Engineer: What is the target?

Analyst: A SWIM zinc finger family protein from Lactiplantibacillus plantarum, possibly just one domain. The site spans an acidic N-terminal loop, the following helix and the C-terminal tail.

Engineer: The target sequence is MDWEDYFPTAIAERGYDYYLQGYVTDLKRTKTQITAMVTGTQDYGVVIDLANGDFHGGACECPYANSHPYCKHMAAVLCQATAADKPASPGLFECGVGP

The starting antibody Fv, numbered sequentially along each chain, is VH: QVQLQQSGAEVMKPGASVKISCKGTGYTSTSLRFEWVKQRPGHGLERIGEIGIAIGVTNYNEKFRGKATFTADKSSKTAYMQLSSLTSEDSAVYYCARKKIPPEPKVYWGQGTSVTVSS VL: DVLMTQTPLSLPVSLGDQASISCRSSQSLLDKDGNTYLEWYLQKPGQSPKLLIYKVSNRASGVPDRFSGSGSGTDFTLKISRVEAEDLGVYYCFQLLDLTGTFGGGTKLEIK

This is the structural model for those sequences.
Amino acid sequence: MDWEDYFPTAIAERGYDYYLQGYVTDLKRTKTQITAMVTGTQDYGVVIDLANGDFHGGACECPYANSHPYCKHMAAVLCQATAADKPASPGLFECGVGP
Amino acid sequence: QVQLQQSGAEVMKPGASVKISCKGTGYTSTSLRFEWVKQRPGHGLERIGEIGIAIGVTNYNEKFRGKATFTADKSSKTAYMQLSSLTSEDSAVYYCARKKIPPEPKVYWGQGTSVTVSS
Amino acid sequence: DVLMTQTPLSLPVSLGDQASISCRSSQSLLDKDGNTYLEWYLQKPGQSPKLLIYKVSNRASGVPDRFSGSGSGTDFTLKISRVEAEDLGVYYCFQLLDLTGTFGGGTKLEIK
């Protein structure tokens, strides 16, 4: 699923770092949603909405999400969900879109 | 295989507007973000801003607010930058770039587009 | 709105010398999560810029280990342990503390 276009580069980069540090937990996926918890200043709940299996927005409990549609916590969840979906060579995990 | 191809050089009059393009080739996704960067002769690099081509989300560095306007065409994977009210200070090479975040940052650059504003 | 100041403006060297380039920001680049998004780029003559270093000290893919980055807060350094001819060009630091990153003014590395 492609999601990078929605996020400013600064936000996507920080989200990737959160994912690498293992801050995303309890990731659950249905046909219409991905839900997870993300550790930050506090623990924040994240919901990613899916339409036909594609990213369709979401929500986050963090203060930044009160005034911005896409935060680093959502990017972190998308990184983890995207890494789980990709066929992997042994010892490799990828996040984000291709080159 | 993956490339950012920019439009050709432009020679313009003061007060005019110019629109330059950056086309992503070799990409299968349309969820791409492109950065724009200015380089005047003898003056280093300046970030102008960025645009996402699928939904058109933009940001601009403050210096370029009102000078540069970004648009995009999702189906052709092309980003555009329009520069308005041209002056000699707008004479520069303009680059587009795409930063790939995971697993390690890599930045793909276009070849640059020269804009010359002559009086 | 972060100002990035590079020194020196020009750095003449002999091949095989060590080189050291300084970058200073107008405010701390340490973000609330303890990360510092400070990058170094090289633009060789007639070429587009190329990423060398990200997050202060991490070499990008394909960058030789003679390049190293260091620093924290407002003061950052790029070092080249043994300058080669392919290293000539202009080096830029770049910060991404907020949505609108900024470049330093550049340092030209040239053979004496």
């Amino acid at each position: 699923m492609d999601w990078e276009d929605y996020f400013p580069t600064a936000i996507a980069e920080r989200g990737y770092d959160y994912y690498l540090q293992g801050y995303v937990t309890d990731l659950k996926r249905t046909k219409t949603q991905i839900t997870a918890m993300v550790t930050g200043t506090q623990d924040y709940g994240v919901v990613i909405d899916l339409a036909n299996g594609d990213f369709h927005g979401g929500a986050c409990e963090c203060p930044y999400a009160n005034s911005h549609p896409y935060c680093k916590h959502m990017a972190a969840v998308l990184c983890q969900a995207t890494a789980a979906d990709k066929p992997a060579s042994p010892g490799l995990f990828e996040c984000g879109v291709g080159p | 295989q993956v490339q950012l191809q920019q439009s050709g050089a432009e020679v313009m009059k003061p007060g005019a507007s110019v629109k330059i393009s950056c086309k992503g080739t070799g990409y299968t996704s349309t969820s791409l973000r492109f950065e724009w960067v200015k380089q005047r002769p003898g003056h280093g690099l300046e970030r102008i801003g960025e645009i996402g081509i699928a939904i058109g989300v933009t940001n601009y560095n403050e210096k370029f607010r009102g000078k540069a306007t970004f648009t995009a065409d999702k189906s052709s994977k092309t980003a555009y930058m329009q520069l308005s009210s041209l002056t000699s200070e707008d004479s520069a090479v303009y680059y587009c770039a795409r930063k790939k975040i995971p697993p390690e940052p890599k930045v793909y650059w276009g070849q640059g587009t020269s804009v010359t504003v002559s009086s | 709105d972060v100002l990035m100041t590079q020194t020196p403006l020009s750095l003449p060297v002999s091949l095989g010398d060590q080189a050291s380039i300084s970058c200073r920001s107008s405010q701390s680049l340490l973000d609330k999560d303890g990360n510092t998004y400070l990058e170094w780029y090289l633009q060789k003559p007639g070429q587009s810029p190329k990423l060398l270093i990200y997050k202060v000290s991490n070499r990008a893919s394909g960058v030789p280990d003679r390049f190293s980055g260091s620093g924290s807060g407002t003061d950052f350094t790029l070092k080249i342990s043994r300058v080669e001819a392919e290293d000539l060009g202009v080096y830029y630091c770049f910060q991404l503390l907020d949505l609108t990153g900024t470049f330093g003014g550049g340092t030209k590395l040239e053979i004496k």

Analyst: Every structure and outcome here is computed, with nothing measured.

Engineer: Rate heavy-chain Glu50 to Tyr with Lys100 to Val.

Analyst: Very harmful, most likely. In CDR-H2, Glu50 hydrogen-bonds to the side chain and backbone of target Thr9, while Lys100 in CDR-H3 rests against the tail. The variant has no reliable pose, and either edit could be responsible.

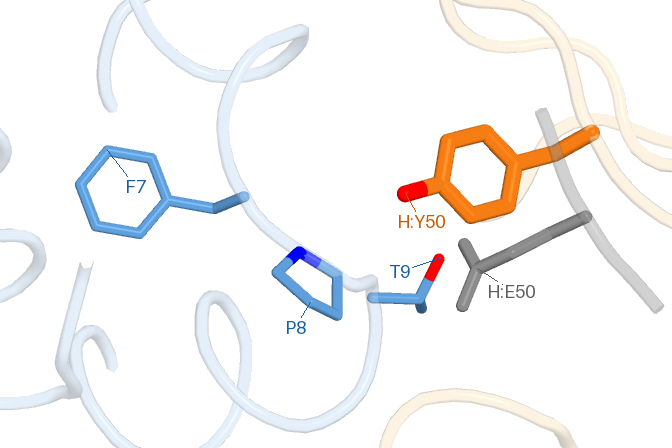
Heavy-chain Glu50 to Tyr near target Phe7, Pro8 and Thr9, with the old side chain gray, the new orange and target residues blue. Dashes in these pictures mark polar contacts in a single prediction; a bond that most other predictions lack is treated as absent in the text.

Engineer: I can only fund improvements. Does heavy-chain Lys100 to Glu with Pro105 to Leu qualify?

Analyst: It doesn't; predicted binding falls. Position 100 trades target Gly98 and Pro99 for Gly91 and Leu92, and its CDR-H3 neighbour 105 loses a faint contact with Glu13. Added negative charge may suit this acidic site poorly.

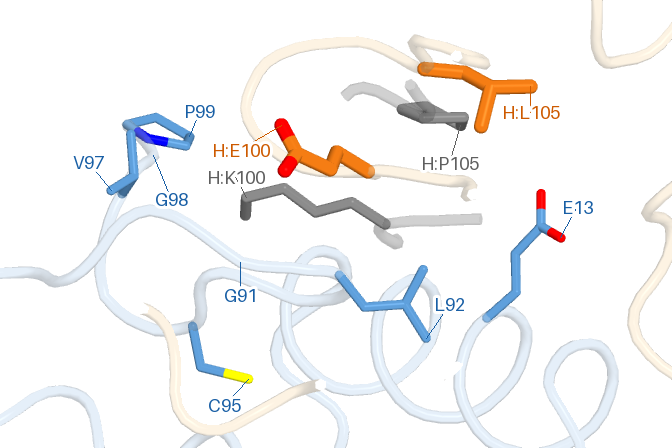
Heavy-chain Lys100 to Glu and Pro105 to Leu, with target Glu13, Leu92 and Pro99.

Engineer: Keep, cut or indifferent on heavy-chain Ile55 to Thr with Ile101 to Phe?

Analyst: Keep; predicted binding improves, making this the parent sequence. In CDR-H2, Thr55 brings a hydroxyl and adds hydrogen bonds to target Asp5. In CDR-H3, the broader Phe101 retains target Glu13 and Tyr16 and also reaches Thr9 and Ala12. Either could supply the gain.

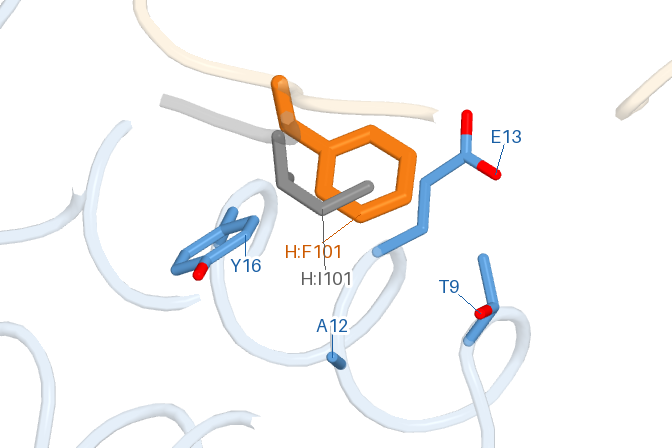
Heavy-chain Ile101 to Phe beside target Thr9, Ala12, Glu13 and Tyr16.

Engineer: Rate heavy-chain Leu32 to Phe with light-chain Leu96 to Glu.

Analyst: Probably harmful. Position 32 in CDR-H1 only grazes target Asp5 either way. In CDR-L3, Glu96 gives up packing against target Ala10 and approaches Glu13, whose charge may repel it.

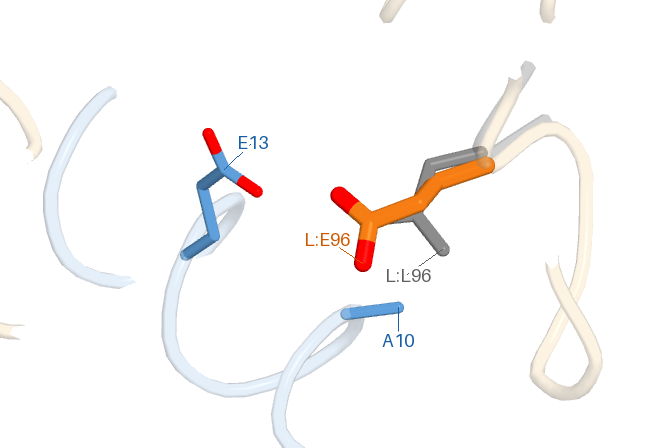
Light-chain Leu96 to Glu near target Ala10 and Glu13.

Engineer: Does heavy-chain Gly52 to Ser with light-chain Asp98 to Trp merit funding?

Analyst: No; predicted binding drops sharply. Gly52 in CDR-H2 skims target Asp5, and Asp98 in CDR-L3 skims Ala10 and Arg14. No dependable pose emerges. Both replacements are larger, but such faint contacts don't explain the loss.

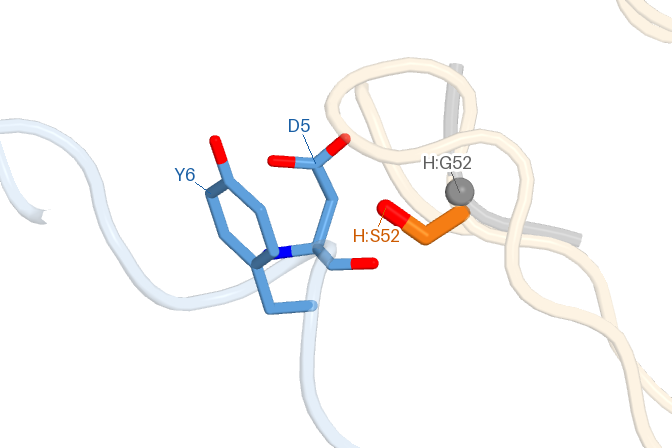
Heavy-chain Gly52 to Ser, laid onto the parent's pose, near target Asp5 and Tyr6.

Engineer: Your call on heavy-chain Arg33 to Tyr with Glu35 to Leu?

Analyst: Cut; modelled binding is much worse. In CDR-H1, Arg33 hydrogen-bonds to the backbone of target Asp5 and Phe7, whereas Tyr33 just packs along Tyr6, Phe7 and Pro8. Position 35 stays marginal. Heavy-chain Ser31 loses backbone bonds too, so the ring may displace the target loop.

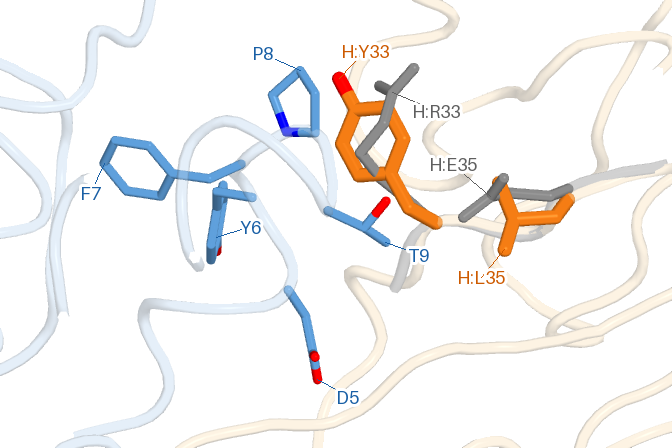
Heavy-chain Arg33 to Tyr and Glu35 to Leu beside target Asp5 through Thr9, with the old binder laid onto the new pose.

Engineer: Rate heavy-chain Arg33 to Met with Lys99 to Tyr.

Analyst: Harmful, most likely. Met33 packs against target Asp5 without arginine's hydrogen bonds. In CDR-H3, Tyr99 still touches target Thr9 but, being uncharged, forfeits the salt bridge to Glu13. Either loss could matter.

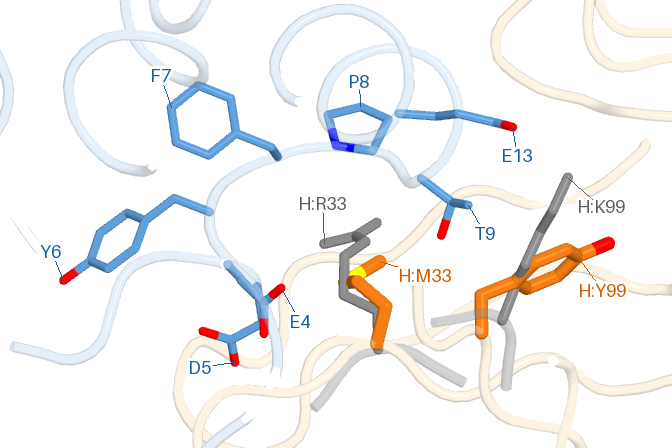
Heavy-chain Arg33 to Met and Lys99 to Tyr, with target Asp5, Phe7, Thr9 and Glu13.

Engineer: Does heavy-chain Arg98 to Asn with light-chain Asp33 to Glu qualify for funding?

Analyst: It doesn't; predicted binding is about flat, and the parent sequence stays. In CDR-L1, Glu33 preserves the hydrogen bond to target Tyr18 and salt bridge to Lys72. Asn98 in CDR-H3 drops the bridge to target Glu4, which seems dispensable here.

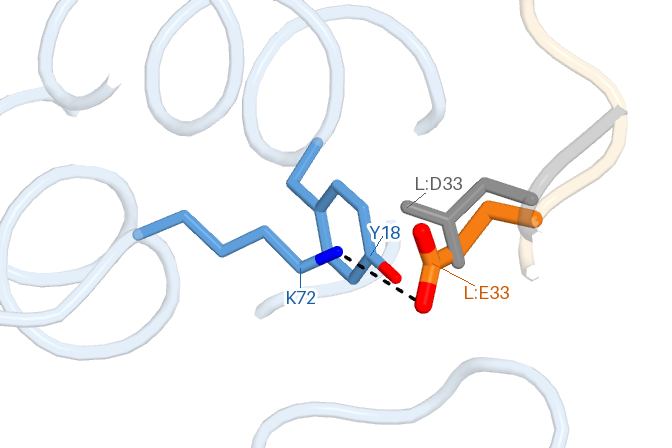
Light-chain Asp33 to Glu with target Tyr18 and Lys72.

Engineer: Keep or cut light-chain Asp33 to Trp with Tyr37 to Glu?

Analyst: Cut; expected binding falls steeply. Tyr37, also in CDR-L1, lies across target Glu13, Arg14 and Asp17, hydrogen-bonding to Asp17. Glutamate would face two acids there, and tryptophan cannot salt-bridge to Lys72. Those explanations are inferences, since the pose is uncertain.

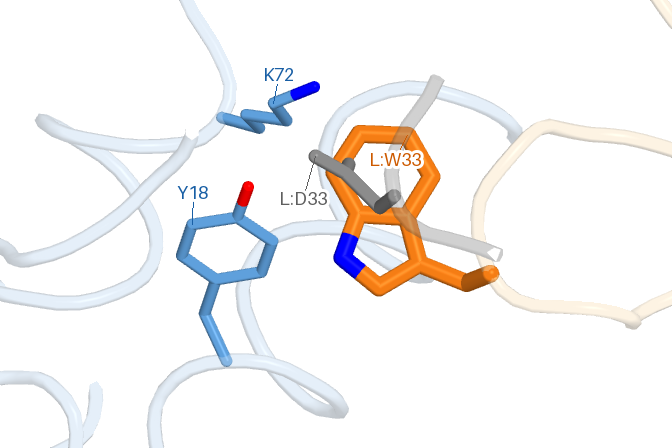
Light-chain Asp33 to Trp near target Tyr18 and Lys72.

Engineer: Rate light-chain Lys32 to Tyr with Tyr37 to Thr.

Analyst: Probably very harmful. Position 32 loses only a glancing contact with target Thr41. The short Thr37 scarcely reaches Glu13 and misses Arg14 and Asp17, making the lost ring the likelier cause.

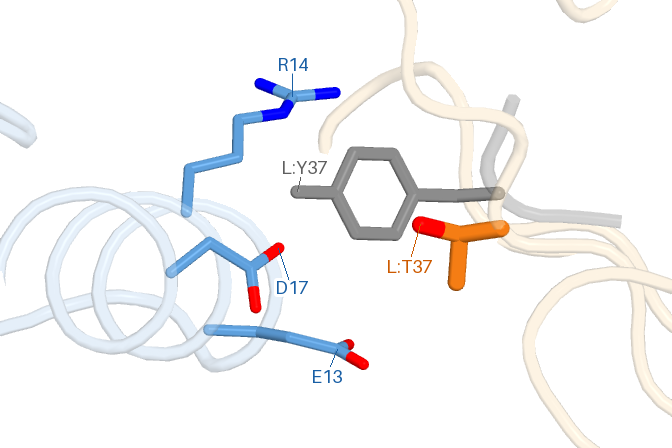
Light-chain Tyr37 to Thr beside target Glu13, Arg14 and Asp17.

Engineer: Is heavy-chain Leu32 to Tyr with Lys99 to Ile worth funding?

Analyst: No; predicted binding is far weaker. Tyr32 gains a backbone hydrogen bond to target Asp5, but Ile99 hardly meets Thr9 and cannot pair with Glu13. Again the missing charge is a suspect.

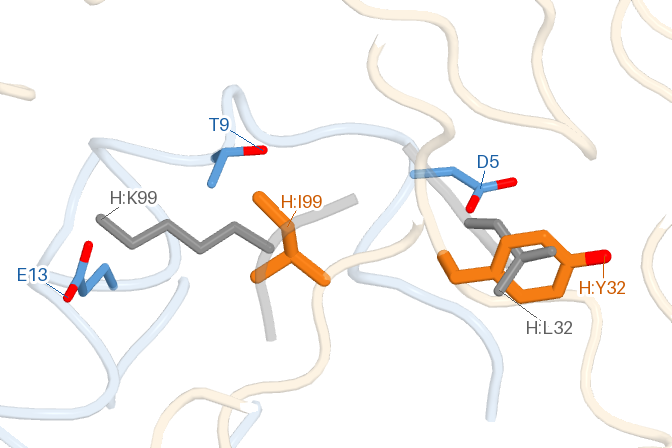
Heavy-chain Lys99 to Ile and Leu32 to Tyr, with target Asp5, Thr9 and Glu13.

Engineer: Your call on heavy-chain Glu50 to Ala with light-chain Leu97 to Ile?

Analyst: Cut; computed binding worsens greatly, with no trustworthy pose. Leu97 in CDR-L3 binds target Arg14 through its backbone, which isoleucine could also offer. Alanine cannot reproduce glutamate's bonds to Thr9, so I suspect that edit more.

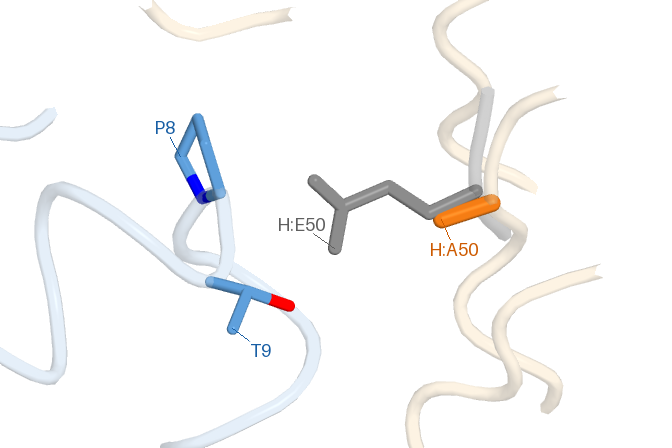
Heavy-chain Glu50 to Ala near target Pro8 and Thr9.

Engineer: Rate heavy-chain Arg33 to Tyr with Lys99 to Arg.

Analyst: Very harmful, most likely. No convincing pose remains to show contacts with target Asp5, Phe7 or Glu13. Arg99 retains the positive charge, so perhaps its shape or Tyr33's rigid ring fits badly.

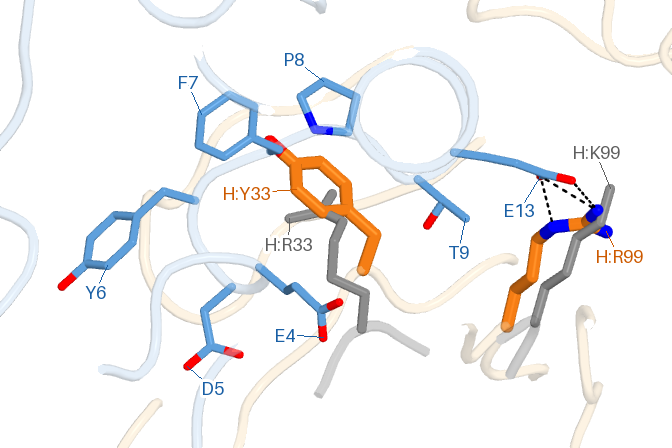
Heavy-chain Arg33 to Tyr and Lys99 to Arg, near target Asp5, Phe7 and Glu13.

Engineer: Should I fund heavy-chain Lys100 to Tyr with light-chain Leu96 to Glu?

Analyst: No; predicted binding goes down. Tyr100 lets go of target Gly98 and Pro99. Glu96 keeps its backbone bond to Arg14 but again swaps Ala10 packing for likely repulsion from Glu13.

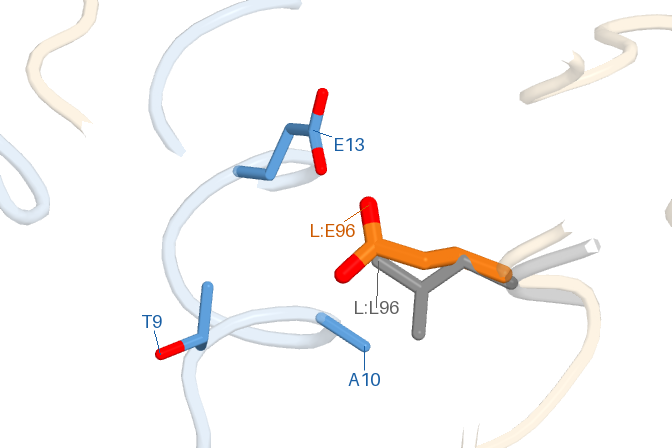
Light-chain Leu96 to Glu beside target Thr9, Ala10 and Glu13.

Engineer: Keep, cut or indifferent on heavy-chain Thr55 to Arg with Phe101 to Arg?

Analyst: Indifferent; modelled binding barely moves, so the parent sequence stands. Arg55 makes fewer bonds to target Asp5. Arg101 exchanges broad helix packing for a salt bridge to Glu13, which may offset the losses.

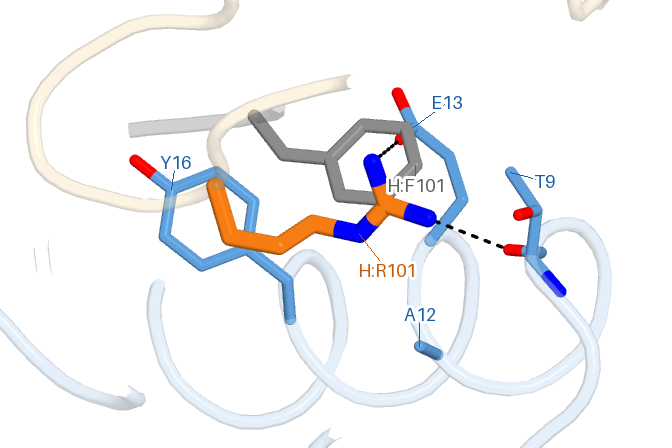
Heavy-chain Phe101 to Arg near target Thr9, Ala12, Glu13 and Tyr16.

Engineer: Rate heavy-chain Glu50 to Thr with light-chain Asp33 to Met.

Analyst: Probably very harmful, and the pose is unresolved. Both edits remove carboxylates, one holding target Thr9, the other Tyr18 and Lys72. Threonine may be too short to substitute, and methionine has no charge.

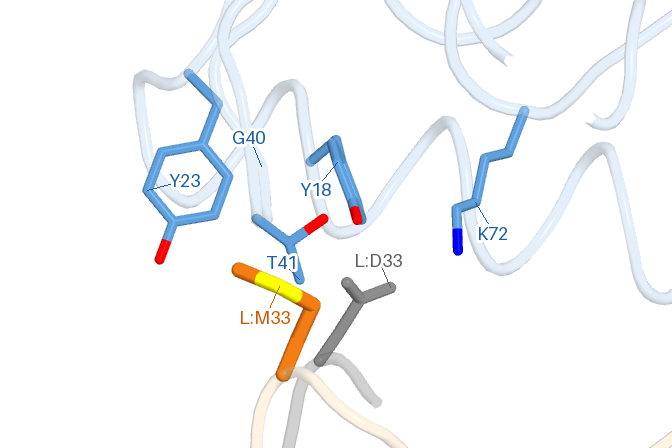
Light-chain Asp33 to Met near target Tyr18 and Lys72.

Engineer: Does heavy-chain Leu32 to Pro with Tyr108 to Phe earn funding?

Analyst: It doesn't; expected binding declines. Without its hydroxyl, CDR-H3 position 108 no longer rests on target Pro99. Pro32 remains peripheral but may distort CDR-H1, since neighbouring Ser31 loses bonds to the backbone of target Glu4 and Asp5.

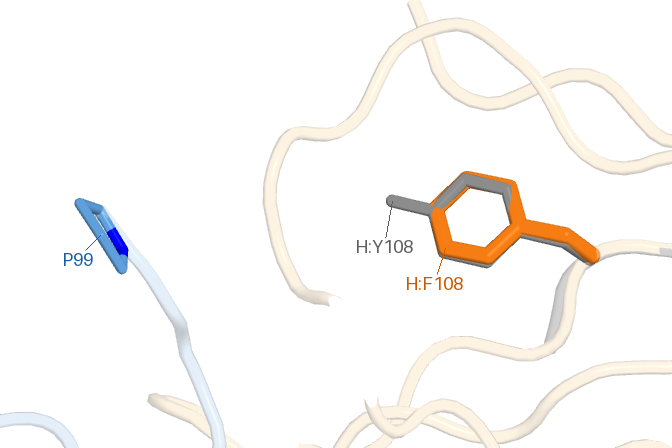
Heavy-chain Tyr108 to Phe near target Pro99.

Engineer: Your call on heavy-chain Arg33 to Met with Ala54 to Ser?

Analyst: Keep; predicted binding improves, giving a new parent sequence. Met33 again simply packs on target Asp5. In CDR-H2, Ser54 retains alanine's backbone bond to Asp5, and Ile53 regains one. The contacts don't fully explain the gain, but Arg33's bonds appear expendable, pointing to Tyr99 in the earlier methionine trial.

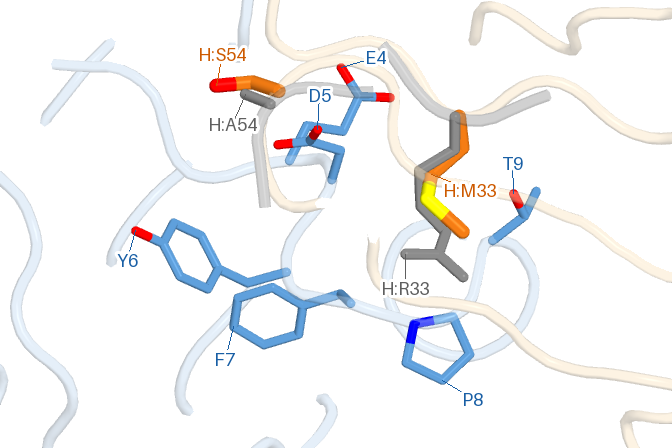
Heavy-chain Arg33 to Met and Ala54 to Ser beside target Glu4 through Thr9.

Engineer: Which design is best overall?

Analyst: That one, carrying heavy-chain Met33, Ser54, Thr55 and Phe101. It has a confidently modelled interface and is predicted to bind far better than the start. Its sequence is VH: QVQLQQSGAEVMKPGASVKISCKGTGYTSTSLMFEWVKQRPGHGLERIGEIGISTGVTNYNEKFRGKATFTADKSSKTAYMQLSSLTSEDSAVYYCARKKFPPEPKVYWGQGTSVTVSS VL: DVLMTQTPLSLPVSLGDQASISCRSSQSLLDKDGNTYLEWYLQKPGQSPKLLIYKVSNRASGVPDRFSGSGSGTDFTLKISRVEAEDLGVYYCFQLLDLTGTFGGGTKLEIK

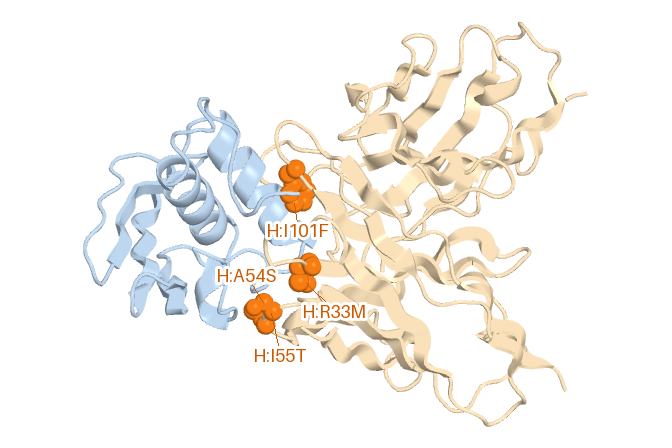
The final complex, target pale blue and binder pale orange, with side chains changed from the start as orange spheres.

Engineer: What does this target want from a binder?

Analyst: With the caveat that all edits come in pairs, the predictions favor hydrogen bonds around target Asp5, from heavy-chain Ser31 and positions 53 to 55, with small hydroxyl side chains at 54 and 55 and flexible methionine at 33. Along the helix, they favor heavy-chain Glu50 for target Thr9, Lys99 for Glu13, and phenylalanine or possibly arginine at 101. Heavy-chain Lys100 and Tyr108 are best left alone.

On the light chain, they favor Tyr37 across the helix and an acid at 33 for target Tyr18 and Lys72. They disfavor new acids near target Glu13 or Asp17, tyrosine at heavy-chain 33, and replacing heavy-chain Glu50 or Lys99.